A binder for this site on an actinomycete carrier domain-containing protein has to satisfy two kinds of chemistry at once. Aromatic and aliphatic side chains lie among carboxylates and exposed backbone, so covering the nonpolar surface risks taking water from polar groups that then need new partners. The binder here is an antibody Fv. All structures are modelled, and every effect on binding is a prediction drawn from them, not a measurement.

Target sequence: MTQTPSAEQISTRVRNTLRSVLGEALDAVADADELRERLGDRFDSLRAVECITRIEEEFGIEVDFVGHDVRYEFASLERIARFVNWQLEDQRAVEGSTAGGH

Starting Fv: VH: EVQLVESGGGLVQPGGSLRLSCAASGFRFSKYSMNWVRQAPGKGLEWVGQIGDKYYDSTTHYAESVKGRFTISRDDSKNSLYLQMNSLKTEDTAVYYCARGLSRSPNANYWGQGTTVTVSS VL: DIVMTQTPLSLSVTPGQPASISCKSSQSLVFLDLLQLLNWVLQKPGQSPQRLIYEASNRLSGVPDRFSGSGSGTDFTLKISRVEAEDVGVYYCMQSVTLWTFGQGTKLEIK

Modelled complex:
Amino acid sequence: MTQTPSAEQISTRVRNTLRSVLGEALDAVADADELRERLGDRFDSLRAVECITRIEEEFGIEVDFVGHDVRYEFASLERIARFVNWQLEDQRAVEGSTAGGH
Amino acid sequence: EVQLVESGGGLVQPGGSLRLSCAASGFRFSKYSMNWVRQAPGKGLEWVGQIGDKYYDSTTHYAESVKGRFTISRDDSKNSLYLQMNSLKTEDTAVYYCARGLSRSPNANYWGQGTTVTVSS
Amino acid sequence: DIVMTQTPLSLSVTPGQPASISCKSSQSLVFLDLLQLLNWVLQKPGQSPQRLIYEASNRLSGVPDRFSGSGSGTDFTLKISRVEAEDVGVYYCMQSVTLWTFGQGTKLEIK
């Protein structure tokens, strides 16, 4: 068992997390699809902020809305998953070399 | 607990150089942008510059008053932020703070205690 | 560059009375058509700065509810409903839409 989630596990958890905000409409959206294009007004600014917040909670990360370019990074399930993987990657390296850093 | 501790301040003559450090602990340093802010004696807060996190290649930005003279760098393996100050002027006299980049967490806004730089003949 | 202008620059208040500080920006501080990226920072005498309010109206943890922020776009206000002796210090507004820019500061004193 790995200490951190695999890319496939991250993708699954990202989709489940966004589904809790966006509902069944997400089921027809491919990972690479642009969420705004496929969902239109269902993926408005309020829903986008809510999605970002739920991703922060799900993975235990903090997103800098301006510094992390959330318009780009949260535009699709695939981009969100890549962003999350990047955010967790240094955690893997730190845990592998030292225990207990938080 | 999150801690930021500045060091390296001191007395330096105009035209001189000084390197400030900020030691970070209690959080994943590489995931945050970092800022330098200064306060001249009896004056308000002035933003000096920012260095982005590792995800954005640690890109730097500077206030016009210091551009070309100051260089911000970071060493994520040492959880350390640096400010290299060259061609110092008397108007650079200030307390220098490091500050973590902002987040929406209601607990997340951390500043160091500051280190004093005095530029005087 | 975004210019931040505070009024008043100095405020002397009788304990228990309200206080109000205005902050105006030269450009809109709206991000994502929703968020007002305006912060309020307090520096008490002899201390490092500390953020009180983020996104115009949200208090950080441990900030008393007598502090409230409001406003949108370019016009923002910090209010203290009942000033206490511990509220003495310099209050800064700070935009965080494009890097950081502080206002001039408002010194609050008890009279």
């Amino acid at each position: 068992m790995t200490q951190t989630p695999s890319a496939e596990q991250i993708s699954t958890r990202v989709r489940n997390t966004l589904r809790s905000v966006l509902g069944e409409a997400l089921d027809a959206v491919a990972d690479a699809d642009e969420l705004r294009e496929r969902l239109g007004d269902r993926f408005d600014s309020l829903r986008a902020v809510e999605c970002i917040t739920r991703i922060e909670e799900e993975f235990g990360i903090e997103v800098d809305f301006v510094g992390h370019d959330v318009r780009y990074e949260f535009a699709s399930l695939e981009r969100i998953a890549r962003f999350v993987n990047w955010q967790l990657e240094d955690q893997r390296a730190v845990e592998g070399s030292t225990a207990g850093g938080h | 607990e999150v801690q930021l501790v500045e060091s390296g301040g001191g007395l330096v003559q105009p035209g001189g150089s000084l390197r400030l450090s900020c030691a970070a602990s209690g959080f994943r340093f590489s995931k945050y942008s970092m800022n330098w802010v200064r306060q001249a004696p009896g004056k308000g807060l002035e933003w000096v510059g920012q260095i982005g996190d590792k995800y954005y290649d640690s890109t730097t930005h500077y206030a016009e008053s210091v551009k070309g003279r100051f260089t911000i760098s970071r060493d994520d393996s040492k959880n350390s932020l640096y400010l290299q100050m060259n061609s110092l002027k008397t108007e650079d006299t200030a307390v220098y703070y490091c500050a973590r980049g902002l987040s929406r967490s209601p607990n997340a806004n951390y500043w160091g205690q500051g280190t004093t730089v005095t530029v005087s003949s | 560059d975004i210019v931040m202008t505070q009024t008043p620059l100095s405020l002397s208040v009788t304990p228990g009375q309200p206080a109000s500080i205005s902050c105006k920006s030269s450009q809109s501080l709206v991000f994502l058509d929703l968020l007002q990226l305006l912060n309020w920072v307090l520096q008490k005498p002899g201390q490092s700065p500390q953020r009180l309010i983020y996104e115009a109206s949200n208090r950080l943890s441990g900030v008393p509810d007598r502090f409230s922020g409001s406003g949108s776009g370019t016009d923002f206000t910090l209010k203290i409903s009942r000033v206490e002796a511990e509220d003495v210090g310099v209050y800064y507004c700070m935009q965080s839409v494009t890097l950081w820019t502080f206002g001039q500061g408002t010194k609050l004193e008890i009279k």

Binder residues are marked HC (heavy chain) or LC (light chain), and unmarked residues belong to the target. Numbering runs sequentially along each chain and follows no antibody scheme. Each variant is compared with the parent sequence, the best design up to that point.

At the start, HC Lys31 and HC Tyr55 meet the helix around Trp86, while HC Tyr56 lies along the loop from Gly67 to Asp69. HC Arg100 pairs with Glu62, and HC Arg104 reaches Thr53 and Phe65. Nonpolar side chains of CDR-L1 cover Phe65 and its surroundings.

The first variant, HC K31S/R100M, comes out far behind in the prediction. In the parent, HC Lys31 of CDR-H1 hydrogen-bonds to the backbone of Trp86 and Gln87, and HC Arg100 of CDR-H3 forms a salt bridge with Glu62. Both positive charges disappear, but the variant cannot be placed reliably on the target, and the loss cannot be divided between the replacements.

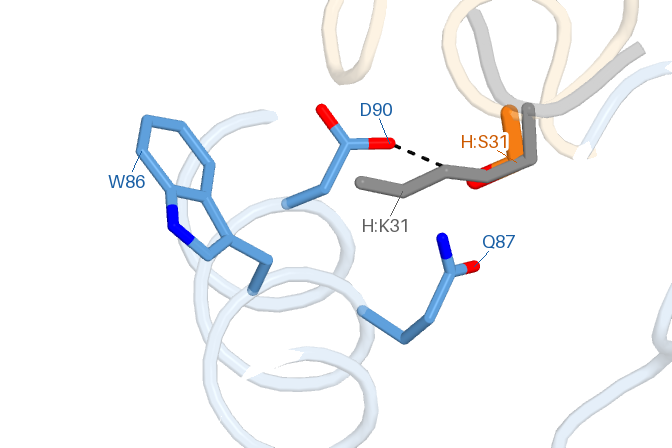
HC K31S near Trp86, Gln87 and Asp90, with the old side chain in gray, the new one in orange and target residues in blue. Here and below, any dashes link polar atoms that lie close in one sampled model; the description keeps to bonds found in a majority of the models.

With HC K31Y/LC L32G, the modelled interaction gets much weaker. A bulky ring replaces the flexible lysine, and CDR-L1 gives up a leucine that rests against Phe65 and Arg71. No dependable binding geometry emerges, so either change or both could be responsible.

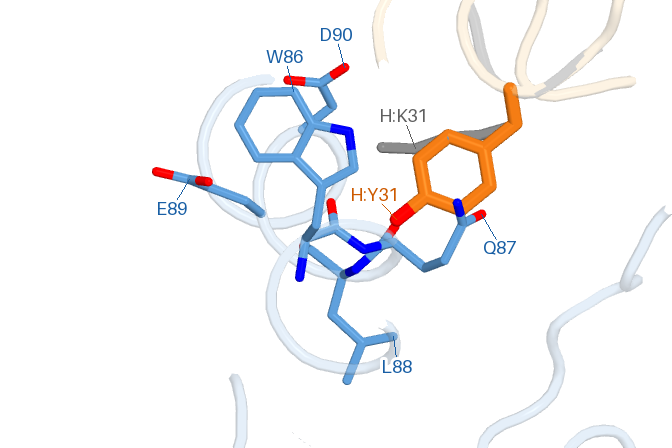
HC K31Y, superimposed on the parent's pose, beside target residues Trp86 to Asp90.

HC G52R, in CDR-H2, comes out far ahead in the prediction and enters the parent sequence. Glycine makes no lasting contact, whereas arginine hydrogen-bonds to the backbone of Gly67, probably because it is long enough to offer a donor to that loop. Nearby contacts shift too: HC Tyr32 moves its hydrogen bond to the backbone of Glu62 and meets His68, the backbone of HC Leu102 bonds to Asp64, and HC Asp53 loses its bond to His68.

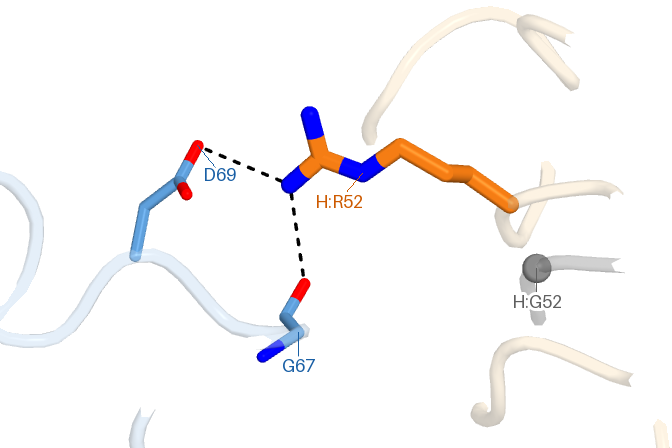
HC G52R with Gly67 and Asp69 of the target.

The CDR-H3 replacement HC S103T is predicted to be helpful and is carried forward. Threonine keeps the hydrogen bond that serine makes to Glu62 and extends the packing to Val63 and Asp64. Its extra methyl group seems to improve the fit along this loop, even though the backbone bond from HC Leu102 to Asp64 is lost.

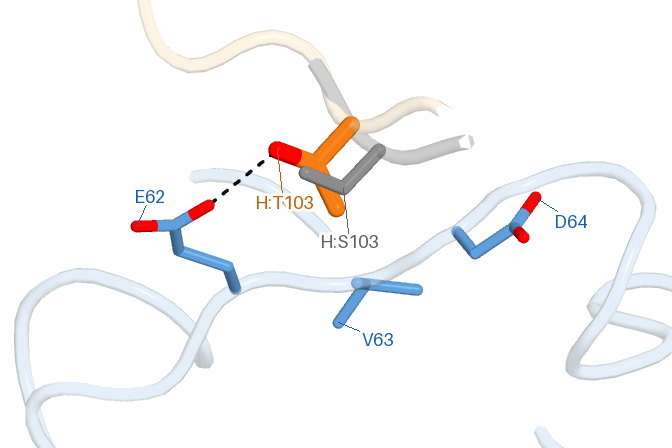
HC S103T alongside Glu62, Val63 and Asp64.

HC K31L makes the modelled interaction weaker. In the current parent, the lysine lies against Trp86 and Gln87 and hydrogen-bonds to the backbone of Trp86 and Glu89. Leucine preserves the main-chain bond to His68 and touches Gln87 and Asp90, but its side chain has no donor for the helix backbone. That is a likely cause, although HC Arg104 also loses its bond to Thr53.

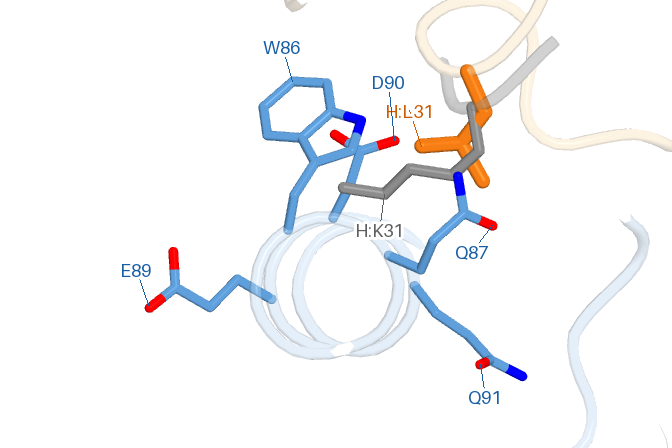
HC K31L beside Trp86, Gln87, Glu89 and Asp90.

LC D33N is predicted to be harmless but brings no gain, so the parent sequence stands. Aspartate and asparagine both only graze Ser45, which suggests that the charge at this CDR-L1 position matters little.

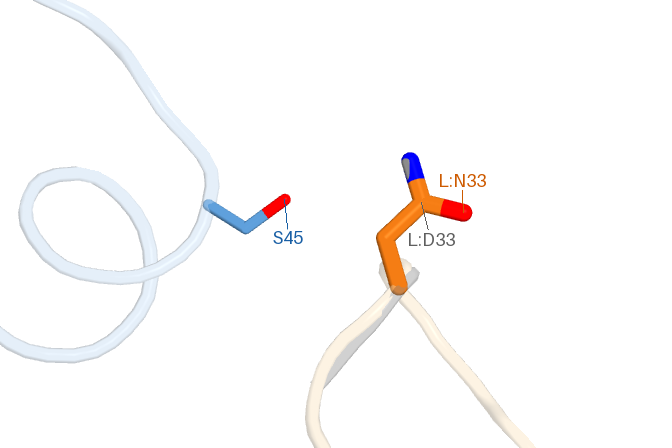
LC D33N next to Ser45.

The paired replacements HC R104K/LC F31Y come out behind in the prediction. Lysine forms a salt bridge with Glu56 in place of arginine's contacts with Thr53 and Phe65. Tyrosine gains a hydrogen bond to the backbone of Phe65 and still covers Phe65 and Val66, but loses phenylalanine's packing against Val70 and Arg71. The new polar contacts apparently do not repay what is lost, though neither replacement can be blamed alone.

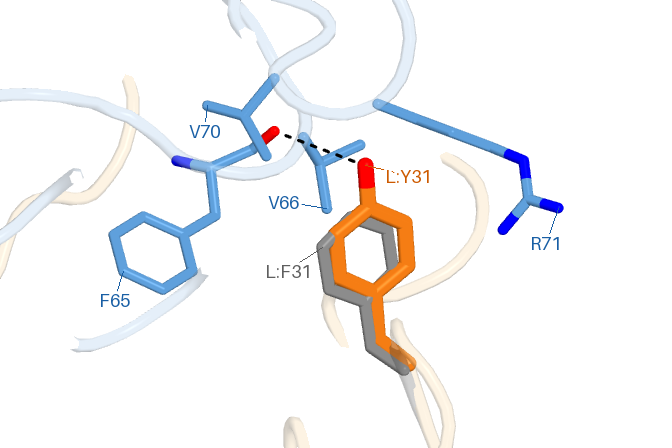
LC F31Y among Phe65, Val66, Val70 and Arg71.

HC K31M is predicted to be very harmful. Methionine approaches lysine in length and flexibility, yet like leucine it settles against Gln87 and Asp90 without bonding to the backbone of Trp86 or Glu89. A salt bridge gained between HC Lys54 and Asp90 does not rescue it. This again points to lysine's amino group, although the contacts do not explain why methionine fares worse than leucine.

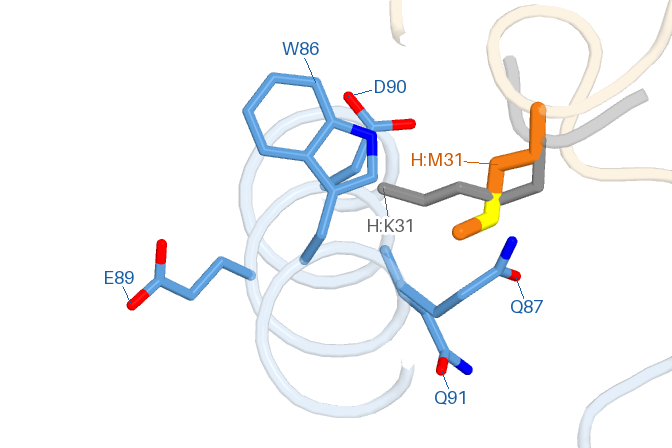
HC K31M with Trp86, Gln87, Glu89 and Asp90.

With HC R100Q, the modelled interaction becomes far weaker. The salt bridge to Glu62 vanishes, and the shorter, neutral glutamine finds no stable partner. HC Tyr32 now bonds to the Glu62 side chain instead of its backbone and stops packing against Glu62 and His68. The arginine thus appears both to balance the carboxylate and to support the contacts around it.

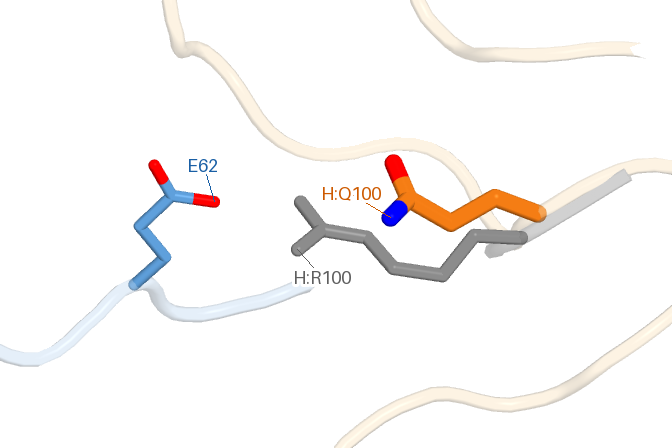
HC R100Q and the target's Glu62.

LC L32D falls behind the parent in the prediction. The main-chain hydrogen bond to Ser45 survives, and aspartate forms salt bridges with Arg36 and Arg71, but leucine's packing against Phe65 and Arg71 is gone. Dehydrating a carboxylate is costly, and the ion pairs may be worth less here than the nonpolar cover they replace.

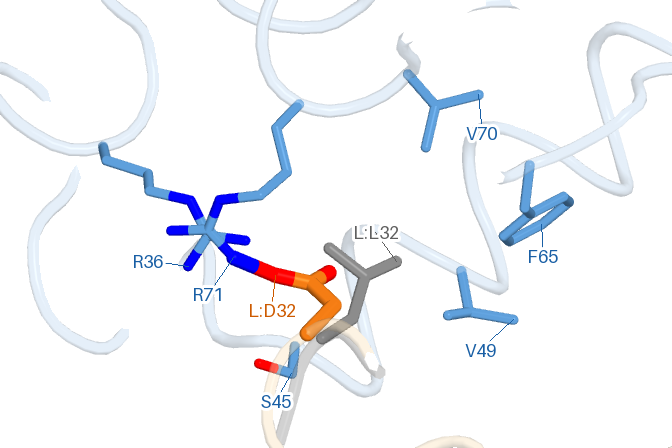
LC L32D with Arg36, Ser45, Phe65 and Arg71.

LC L34V leaves the modelled interaction essentially unchanged and is not retained. The shorter valine still meets Ser45 and Leu46 but no longer reaches Val49, while LC Asp33 picks up a hydrogen bond to Ser45. This part of CDR-L1 seems to tolerate a smaller aliphatic group.

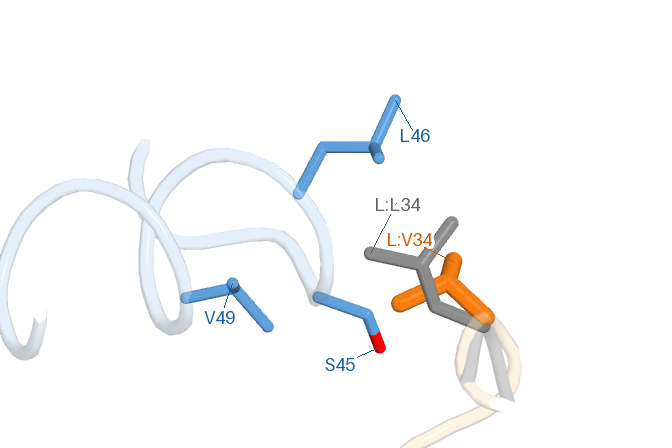
LC L34V near Ser45, Leu46 and Val49.

The variant HC D57S comes out about level in the prediction, and the parent is kept. Neither side chain holds a contact with the target, consistent with a CDR-H2 position outside the working interface.

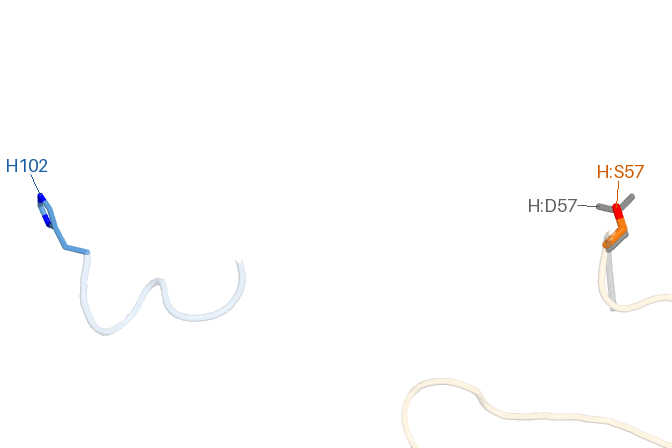
HC D57S shown with the target's His102.

For LC F31R, the predicted harm is large. The phenylalanine ring spans Phe65, Val66, Val70 and Arg71, whereas arginine retains only Val66. A charged, flexible side chain is probably a poor match for a mostly nonpolar patch that already borders an arginine.

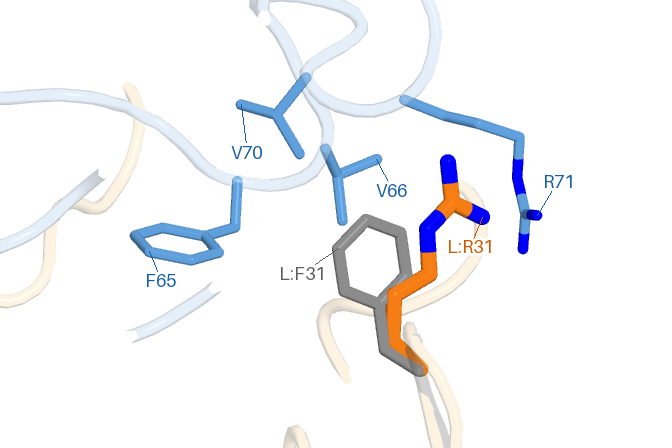
LC F31R with Phe65, Val66, Val70 and Arg71.

HC R104I weakens the modelled interaction greatly. The parent's arginine both hydrogen-bonds to Thr53 and lies against Phe65, and isoleucine has neither its reach nor its donors. That explanation remains an inference, because the variant yields no trustworthy complex.

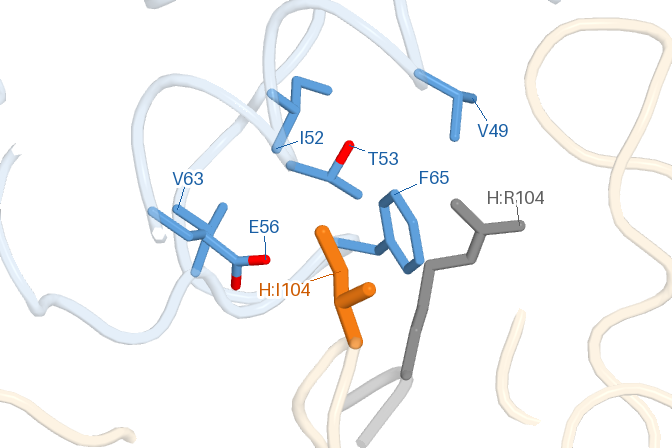
HC R104I near Val49, Thr53, Glu56 and Phe65.

An aromatic replacement at the same position, HC R104Y, lands far behind in the prediction. Tyrosine could in principle pack against Phe65 and donate a hydrogen bond, but it is rigid and uncharged. Its placement is too uncertain to show which difference from arginine matters.

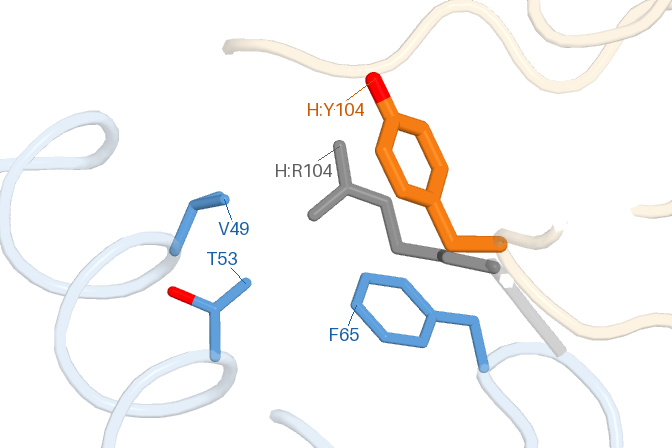
HC R104Y with Val49, Thr53 and Phe65.

HC Y55L, in CDR-H2, is predicted to be harmless, with no advantage to carry forward. Tyrosine hydrogen-bonds to Glu73 and touches Glu73, Trp86 and the target's His102, while leucine rests on Phe83 and Trp86. Elsewhere, LC Phe31 loses contact with Arg71. Packing against the aromatic pair may offset these losses.

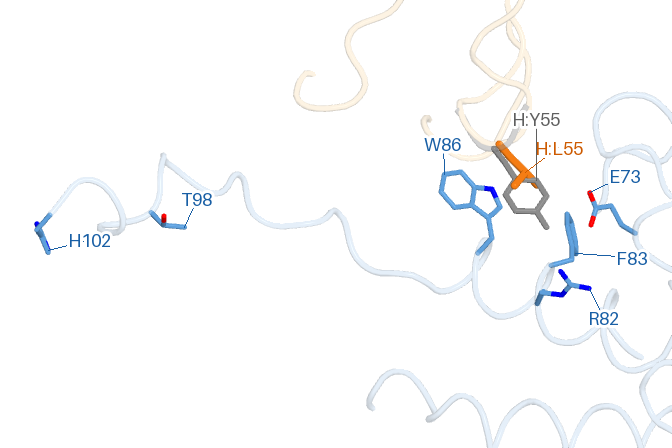
HC Y55L among Glu73, Phe83, Trp86 and His102 of the target.

With HC Y32L/D53V, the modelled interaction gets stronger, and both replacements are kept. In CDR-H2, valine packs against Trp86, where aspartate only brushes Trp86 and His68. In CDR-H1, leucine gives up tyrosine's bond to the Glu62 backbone and its packing on Glu62 and His68, leaving only glancing contacts. HC Tyr55 also lets go of Glu73, and HC Arg28 of the Gln87 backbone. Exchanging a carboxylate for a nonpolar group beside the indole is a plausible source of the gain, but neither replacement is tested alone.

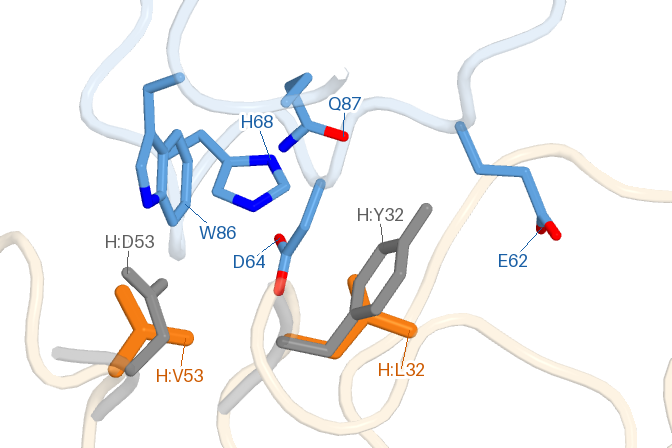
HC Y32L/D53V with Glu62, Asp64, His68 and Trp86.

The best design overall carries HC Y32L/G52R/D53V/S103T with an unchanged light chain. It comes out far ahead of the starting Fv in the prediction, and its interface is modelled with confidence.

Final Fv: VH: EVQLVESGGGLVQPGGSLRLSCAASGFRFSKLSMNWVRQAPGKGLEWVGQIRVKYYDSTTHYAESVKGRFTISRDDSKNSLYLQMNSLKTEDTAVYYCARGLTRSPNANYWGQGTTVTVSS VL: DIVMTQTPLSLSVTPGQPASISCKSSQSLVFLDLLQLLNWVLQKPGQSPQRLIYEASNRLSGVPDRFSGSGSGTDFTLKISRVEAEDVGVYYCMQSVTLWTFGQGTKLEIK

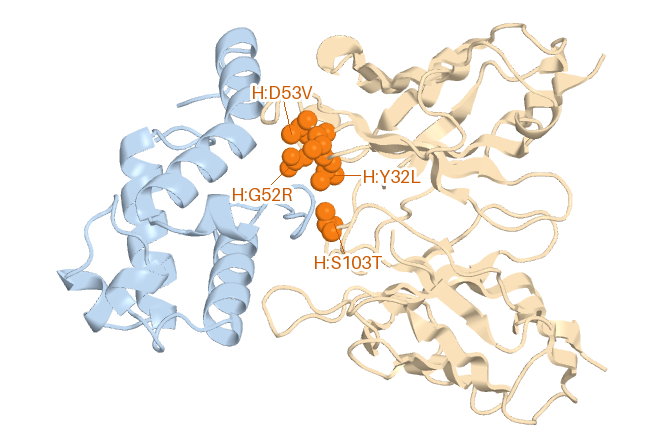
The whole final complex, with the target in pale blue, the binder in pale orange and the side chains that differ from the start as orange spheres.

Against this target, the predictions favor long, basic side chains where the heavy chain meets polar groups: HC Arg100 at Glu62, HC Arg104 at Thr53 and Phe65, HC Arg52 at the Gly67 backbone, and HC Lys31 at the Trp86 backbone, with a salt bridge to Asp90 in the final model. They also favor HC Thr103, which combines a hydroxyl for Glu62 with packing along the loop.

Around Phe65, the preference is for nonpolar cover from the ring of LC Phe31 and the aliphatic LC Leu32. Near Trp86, HC position 55 accepts tyrosine or leucine, and HC Val53 is favored together with HC Leu32. LC positions 33 and 34 and HC position 57 tolerate the modest changes tried. The predictions argue against neutral replacements at HC positions 31, 100 and 104, and against charged side chains at LC positions 31 and 32, even where a new salt bridge can form.